# A minibinder against KipR

The target is the HTH-type transcriptional regulator KipR from Oxalobacteraceae.

Target sequence: MADYTIDAVEDAVKLLFLVAQAPGLGVTELSVRAGNTKARTFRMLRTLEKHGLVMRDTRTPLYTLGHHALYLGLAAGSQAALALAAGRVMQQVGMVCGESVQLRIRDGQESLCIARWEHPQHARLGPRRVGIRRPLHAGAAGKVLLAHAPPHVLEAVMAHTRASFTQATLVSKSSLRHALAKIQGLGYGLSYGEVVPGAVAVAAPVRDASREVVAVLSVAGPEARIAGAGMTAVIEAAVMAARDLSEQIGFR

Starting binder sequence: ADFILIIRRNGRGNVSSRIHRNPNLPATDDDVRRARAFLSRAARLAAAGDDRAIERLVRSDGDARAVLGPFDHRSADGLRVSFFIRYTIP

Computed backbone of the complex, before any changes:
């Protein structure tokens, strides 16, 4: 148990993220989703509003993120040296491979997208946003992060039910352990339809000066475009790009 | 026709090259010959160690659409270099 947390702060932060995820809700719906009383939720929304993190619509009592949330995001972006360093390499990988590219980090027991390059010819295929979280057991990027995660993270992932996104998702402990060992031996991870049917992904680790995996560079697209001989070229490009990015952040 | 061309120079100076065709787009025998000819030119530049000339070759060719690299890293054989080139013939 973490004796250093403050329940009211935790609740207010969770509420802030609920507003971010589902803008345009009022206090009644937010209180239900937060699992809190309407009165307590209202007080937290007023506190967040006072600090510019949320705002109400002028015509309705509905909440969206405020201008200070934007400033926090811009400040965080300017402090994210890895994401800034990755931009050119991700563009080049995406242009050569013909597919979209993501940079993901581990945040607790989830992966978090911190940078993304969308191939121009495929931008209309759907929204894939910075900030998307996914469980570590599913998909190439998650599995690479999990293969290099601290033992307590692996234990937690193994102890909880692993959601099935498709028939290809690795949900058993034995299949997941096997895949992680394979990733450690190969130095990259693959996913054939584990999150979205018909999608393929390659993921390669990004290491810092201490040789720790701090992120994963992932190339993903429809199997129809990158299956067969093209898959080998995509793997090689992703692995070399991840090594180049690693060197830019101090990996020797 | 659509190709990914891969060029590697190992630490001993030996150059290997590989061509991957996009199976979703048709390629004539002439298309493959053109892609291989471009790859041979790029491989000769890599063997000469002239990595900037490879970048200039890609920029000057109407069908070379993108280049990734050079990726430089040290190995037991010295400095190793890799390039990936998207080569597309309408």
């Amino acid at each position: 148990m973490a004796d250093y947390t403050i329940d009211a702060v935790e609740d207010a932060v969770k509420l802030l993220f609920l507003v971010a995820q589902a803008p345009g809700l009022g206090v009644t719906e937010l209180s239900v989703r937060a699992g809190n009383t309407k009165a307590r939720t209202f007080r937290m929304l007023r506190t967040l509003e006072k600090h510019g993190l949320v705002m109400r619509d002028t015509r309705t009592p509905l909440y969206t993120l405020g201008h200070h949330a934007l400033y926090l995001g811009l400040a965080a972006g300017s402090q994210a040296a890895l994401a800034l360093a990755a931009g050119r390499v991700m563009q080049q990988v995406g242009m050569v491979c013909g597919e979209s590219v993501q940079l993901r980090i581990r945040d607790g027991q989830e992966s978090l997208c911190i940078a993304r390059w969308e191939h121009p010819q495929h931008a209309r295929l759907g929204p894939r946003r910075v900030g998307i979280r996914r469980p570590l057991h599913a998909g190439a990027a998650g599995k690479v992060l999990l293969a290099h995660a601290p033992p307590h993270v692996l234990e937690a992932v193994m102890a909880h039910t692993r959601a099935s996104f498709t028939q290809a998702t690795l949900v058993s402990k034995s299949s997941l352990r096997h895949a992680l060992a394979k990733i450690q031996g190969l130095g990259y991870g693959l996913s054939y339809g584990e999150v979205v049917p018909g999608a393929v992904a390659v993921a390669a680790p990004v290491r810092d000066a201490s040789r720790e995996v701090v992120a994963v560079l992932s190339v993903a697209g429809p199997e129809a475009r990158i299956a067969g001989a093209g898959m080998t070229a995509v793997i090689e490009a992703a692995v070399m790009a991840a090594r180049d990015l690693s060197e830019q952040i101090g990996f020797r | 026709a659509d190709f990914i061309l891969i060029i590697r120079r190992n630490g001993r100076g030996n150059v290997s090259s590989r061509i991957h065709r996009n199976p979703n787009l048709p390629a004539t025998d002439d298309d493959v010959r053109r892609a291989r000819a471009f790859l041979s030119r790029a491989a000769r530049l890599a063997a000469a160690g002239d990595d900037r000339a490879i970048e200039r070759l890609v920029r000057s060719d109407g069908d070379a659409r993108a280049v990734l690299g050079p990726f430089d890293h040290r190995s037991a054989d010295g400095l190793r270099v890799s390039f990936f080139i998207r080569y597309t013939i309408p």

Every structure and effect on binding described here is a computed prediction, presumably a sensible estimate but not a measurement.

## The binder's loop and strands 3 and 4

What happens when N24F puts an aromatic ring in a binder loop?

The predicted effect is negative. N24 hydrogen-bonds to the backbone of the target's A224, whereas the mutant cannot be placed reliably on the target. Phenylalanine has no side-chain amide to make such a bond, which may explain the loss.

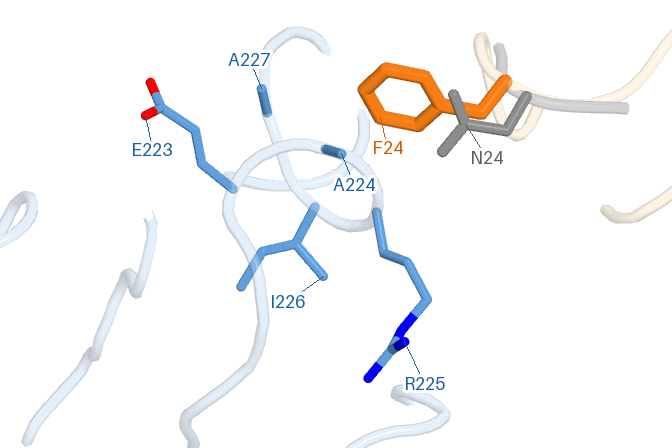
N24F laid onto the earlier pose near target residues E223 to A227, with the old side chain gray, the new one orange and the target's residues blue. Dashes in these pictures mark polar contacts in a single prediction; a bond that most other predictions lack is treated as absent in the text.

How does H73S, on strand 3, compare with the starting design?

It ranks about the same, and H73 stays. Histidine rests against the target's R243, while the smaller serine only grazes M240 and R243. The ring's contact apparently contributes little here.

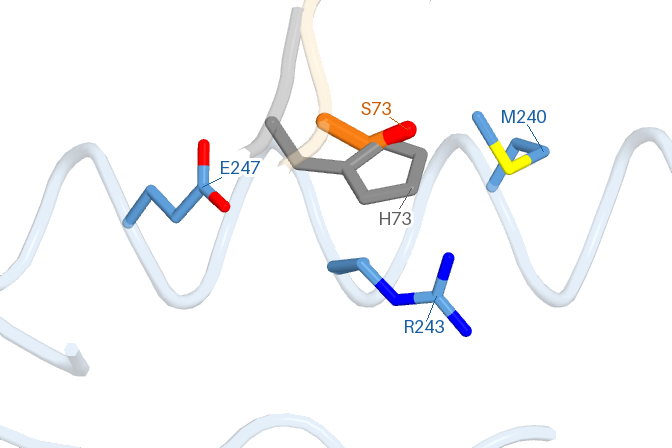
H73S beside the target's M240, R243 and E247.

What does R86M do on strand 4?

The modelled interface deteriorates. R86 lies against the target's V96 and hydrogen-bonds to the backbone of V96 and C97, at the end of a helix. The mutant has no dependable predicted arrangement. Methionine is long and flexible, but probably falls short because its side chain cannot donate hydrogen bonds.

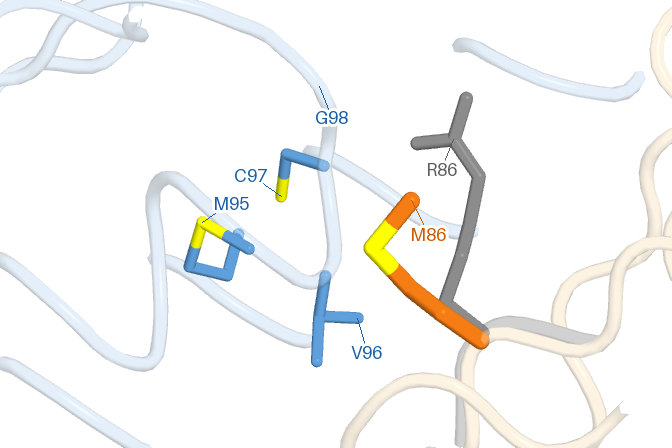
R86M laid onto the earlier pose, with the target's M95, V96, C97 and G98.

Back in the loop, how does P23K fare?

This mutant ranks far higher and becomes the best design so far. Proline only brushes the target's A227, but K23 forms a backbone-to-backbone hydrogen bond with G228, and the binder's N22 settles against the target's A229. Proline lacks a backbone NH and restricts the chain's shape, so its removal may matter more than the added charge.

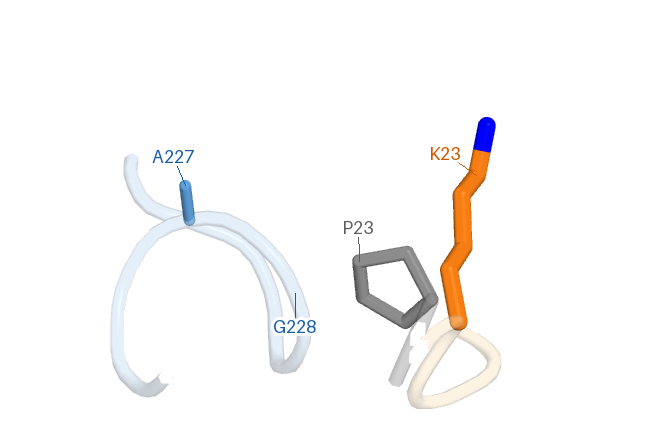
P23K next to the target's A227 and G228.

## Around the target's G228 and A233

What follows when H20F on strand 2 is combined with D72R on strand 3?

The modelled interface improves, and both replacements are carried forward. In the preceding design H20 contacts the target's A233; F20 covers T232 as well, a plausible fit for a nonpolar ring. Position 72 remains at the fringe of the target's E247, although arginine replaces a like charge with an opposite one. Either replacement, or both, could be responsible.

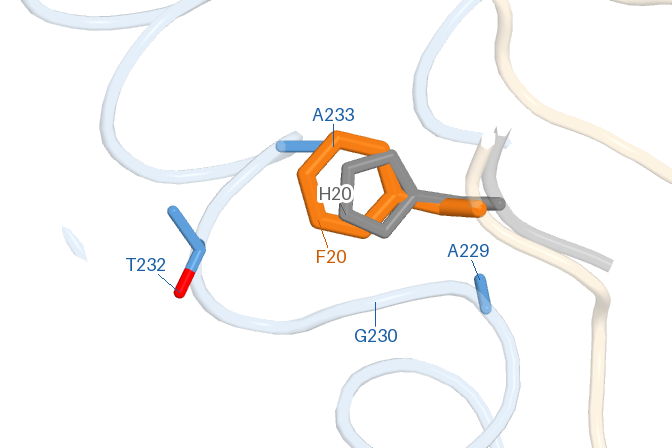
H20F with the target's A229, G230, T232 and A233.

What is the effect of K23R, which trades one basic loop residue for another?

The predicted effect is neutral, so K23 is retained. Arginine preserves the backbone bond with the target's G228 and adds a hydrogen bond to the backbone of A227, with no evident benefit. This fits the idea that the main chain matters most here.

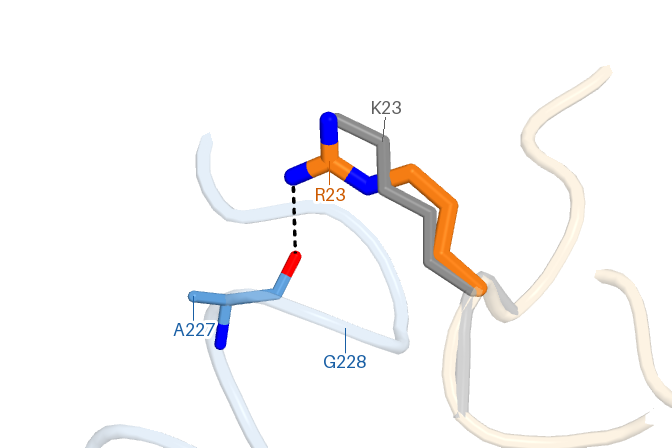
K23R alongside the target's A227 and G228.

Where does I6Y, on strand 1, rank?

It ranks far lower than the best design so far. I6 sits against the target's A233, but tyrosine gives up that contact and only skims E236. The salt bridge from the binder's R8 to E236 also disappears. The large, polar-tipped ring probably fits poorly where isoleucine meets the helix.

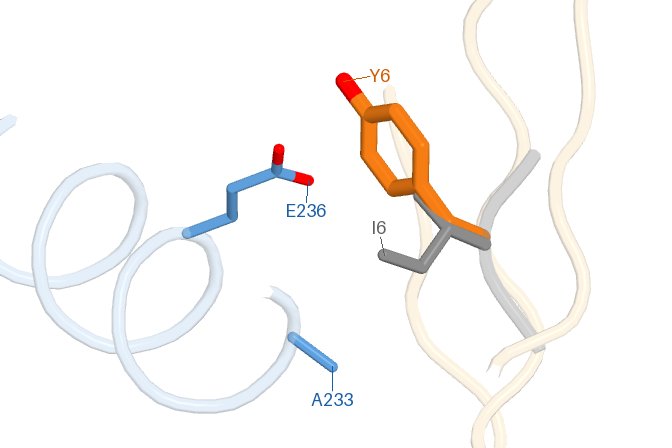
I6Y near the target's A233 and E236.

How do I4H on strand 1 and L68I on strand 3 perform together?

Their predicted effect is strongly negative. I4 contacts the target's A229 and A233, and L68 nestles among its Q92, V93, V96 and A237. With both replaced, no trustworthy placement emerges. Histidine brings polarity to a nonpolar patch, and isoleucine branches closer to the backbone than leucine, but their effects cannot be separated.

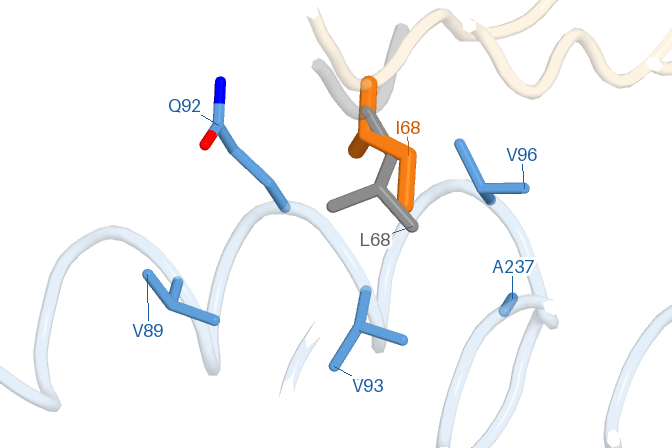
L68I among the target's V89, Q92, V93, V96 and A237.

## Strand contacts and the neighbouring loop

What comes of trimming a strand 4 side chain with R86A?

The mutant ranks lower. Alanine still touches the target's V96 but loses arginine's hydrogen bonds to the V96 and C97 backbone. Other binder contacts shift: K23 releases the target's G228, N22 trades A229 for a bond to the R225 backbone, and F20 reaches A229. As with methionine, the missing hydrogen-bond donors are a likely cause.

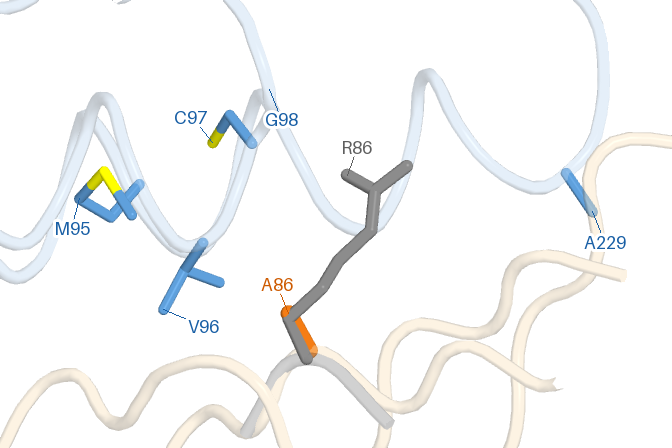
R86A with the target's M95, V96, C97, G98 and A229.

What results from pairing F20D on strand 2 with G69K on strand 3?

The modelled interface deteriorates sharply. D20 leaves the target's T232, touches A229 and A233, and hydrogen-bonds to the A233 backbone. K69 leans on the target's Q92, which glycine hardly reaches. Meanwhile, the binder's K23 and N24 lose their bonds to the target backbone, and its A66 parts from V96. A charge beside small nonpolar residues may be costly, but neither replacement is tested alone.

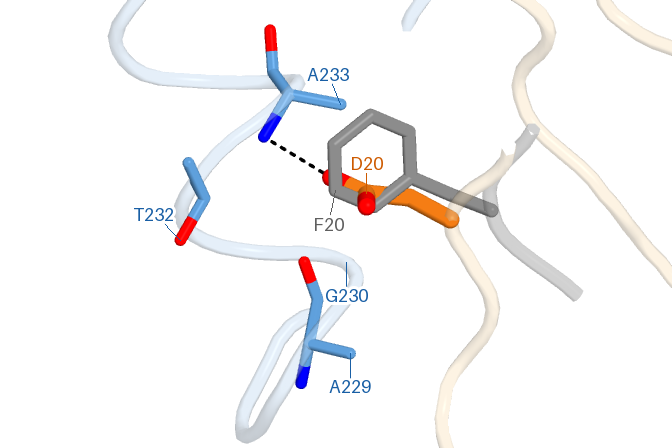
F20D facing the target's A229, G230, T232 and A233.

How does the loop respond to L25D?

The predicted effect is negative. Neither leucine nor aspartate keeps a lasting contact with the target, yet the binder's N22, K23 and F71 lose their respective contacts with the target's A229, G228 and V89. The effect seems indirect, perhaps through a change in loop shape.

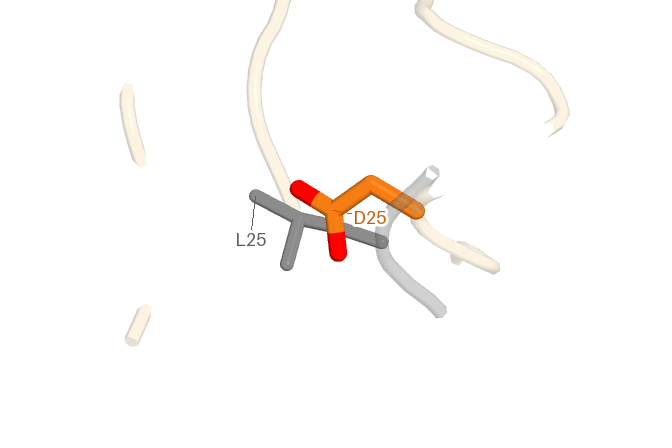
L25D, with no target residue close enough to be drawn.

## The target helices bearing V96 and E236

What happens when R8F removes a charge from strand 1?

The ranking is essentially unchanged, and R8 stays. Arginine forms a salt bridge with the target's E236, while phenylalanine finds no persistent partner. That bridge appears dispensable, perhaps because the binder's R18 also pairs with E236. Its loss alone is therefore unlikely to explain I6Y.

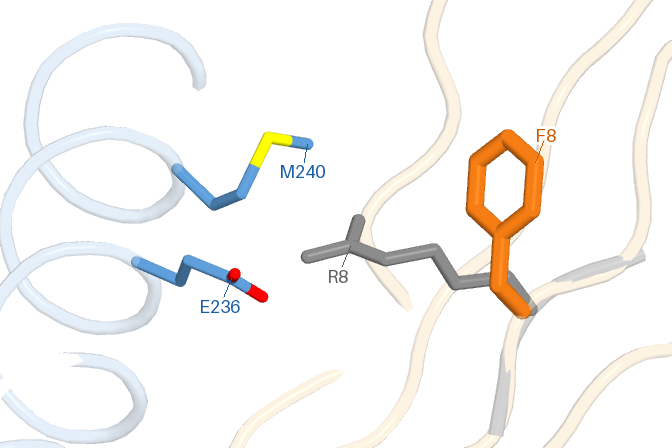
R8F near the target's E236 and M240.

What does adding a methyl group through G69A do on strand 3?

The predicted effect is positive, making this mutant the best design so far. Where glycine scarcely meets the target's Q92, alanine rests on Q92 and V96. Nearby, the binder's V67 gains contact with the target's M95, and F71 with Q92 and V93, while A66 leaves M95 and V96, and L68 leaves Q92. The methyl group plausibly fills a small gap and reseats the strand.

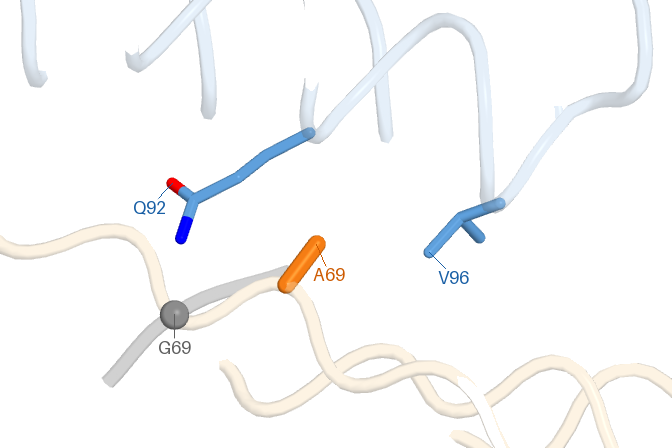
G69A beside the target's Q92 and V96.

How does F84Y, which adds a hydroxyl on strand 4, turn out?

It ranks far lower. F84 lies among the target's V96, E236, A237 and M240. Tyrosine keeps V96 and M240 and hydrogen-bonds to D244 and the A241 backbone, but loses E236 and A237. The binder's R74 also ceases to sit near the like-charged R252 of the target. These apparent gains seemingly cannot repay the cost of shifting the ring within a largely nonpolar site.

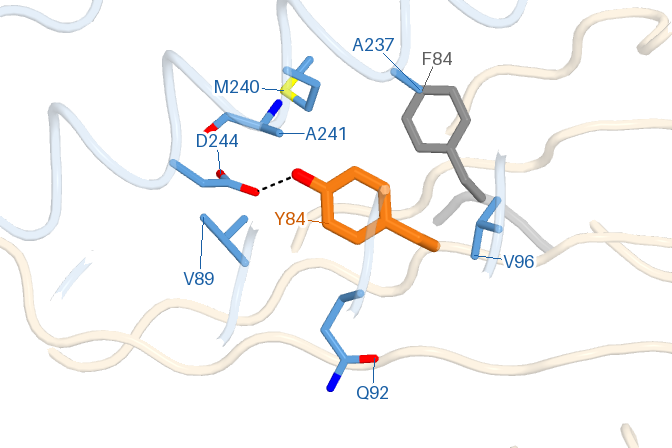
F84Y amid the target's V89, Q92, V96, A237, M240, A241 and D244.

What is the result of R8K on strand 1?

The modelled interface holds roughly steady, and the replacement is not carried forward. Lysine maintains arginine's salt bridge with the target's E236. Together with R8F, this suggests a tolerant position.

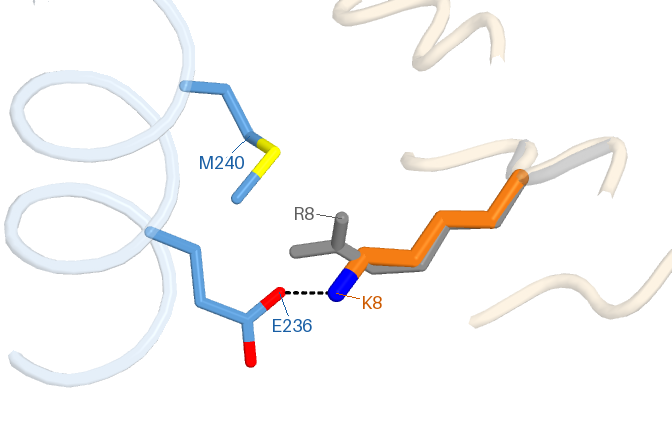
R8K with the target's E236 and M240.

## The whole interface

The best design overall carries H20F, P23K, G69A and D72R. It ranks far higher than the start, and its interface is predicted with confidence.

Its sequence: ADFILIIRRNGRGNVSSRIFRNKNLPATDDDVRRARAFLSRAARLAAAGDDRAIERLVRSDGDARAVLAPFRHRSADGLRVSFFIRYTIP

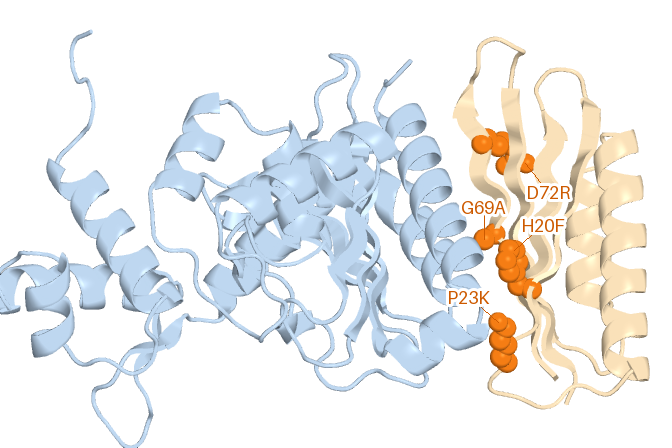
The whole final complex, with the target pale blue, the binder pale orange and the side chains that differ from the start as orange spheres.

## What KipR wants from a binder

The predictions favor a nonpolar binder face against the target's helices. The binder's I4, I6 and F20 cover the area around the target's A233, while F71 and F84 span the helices bearing V96 and M240. A small alanine at binder position 69 suits the target's Q92 and V96. F20 and R72 are supported only as a pair.

They also favor hydrogen bonds to the target's backbone, from arginine at binder position 86, asparagine at 24 and the main chain at 23, where lysine and arginine serve about equally. Binder positions 8 and 73 tolerate the replacements tried.

The predictions disfavor proline at 23, tyrosine at 6 or 84, phenylalanine at 24, aspartate at 25, and methionine or alanine at 86, along with the combinations I4H with L68I and F20D with G69K. A new hydrogen bond is not expected to strengthen binding if it comes at the expense of the nonpolar fit.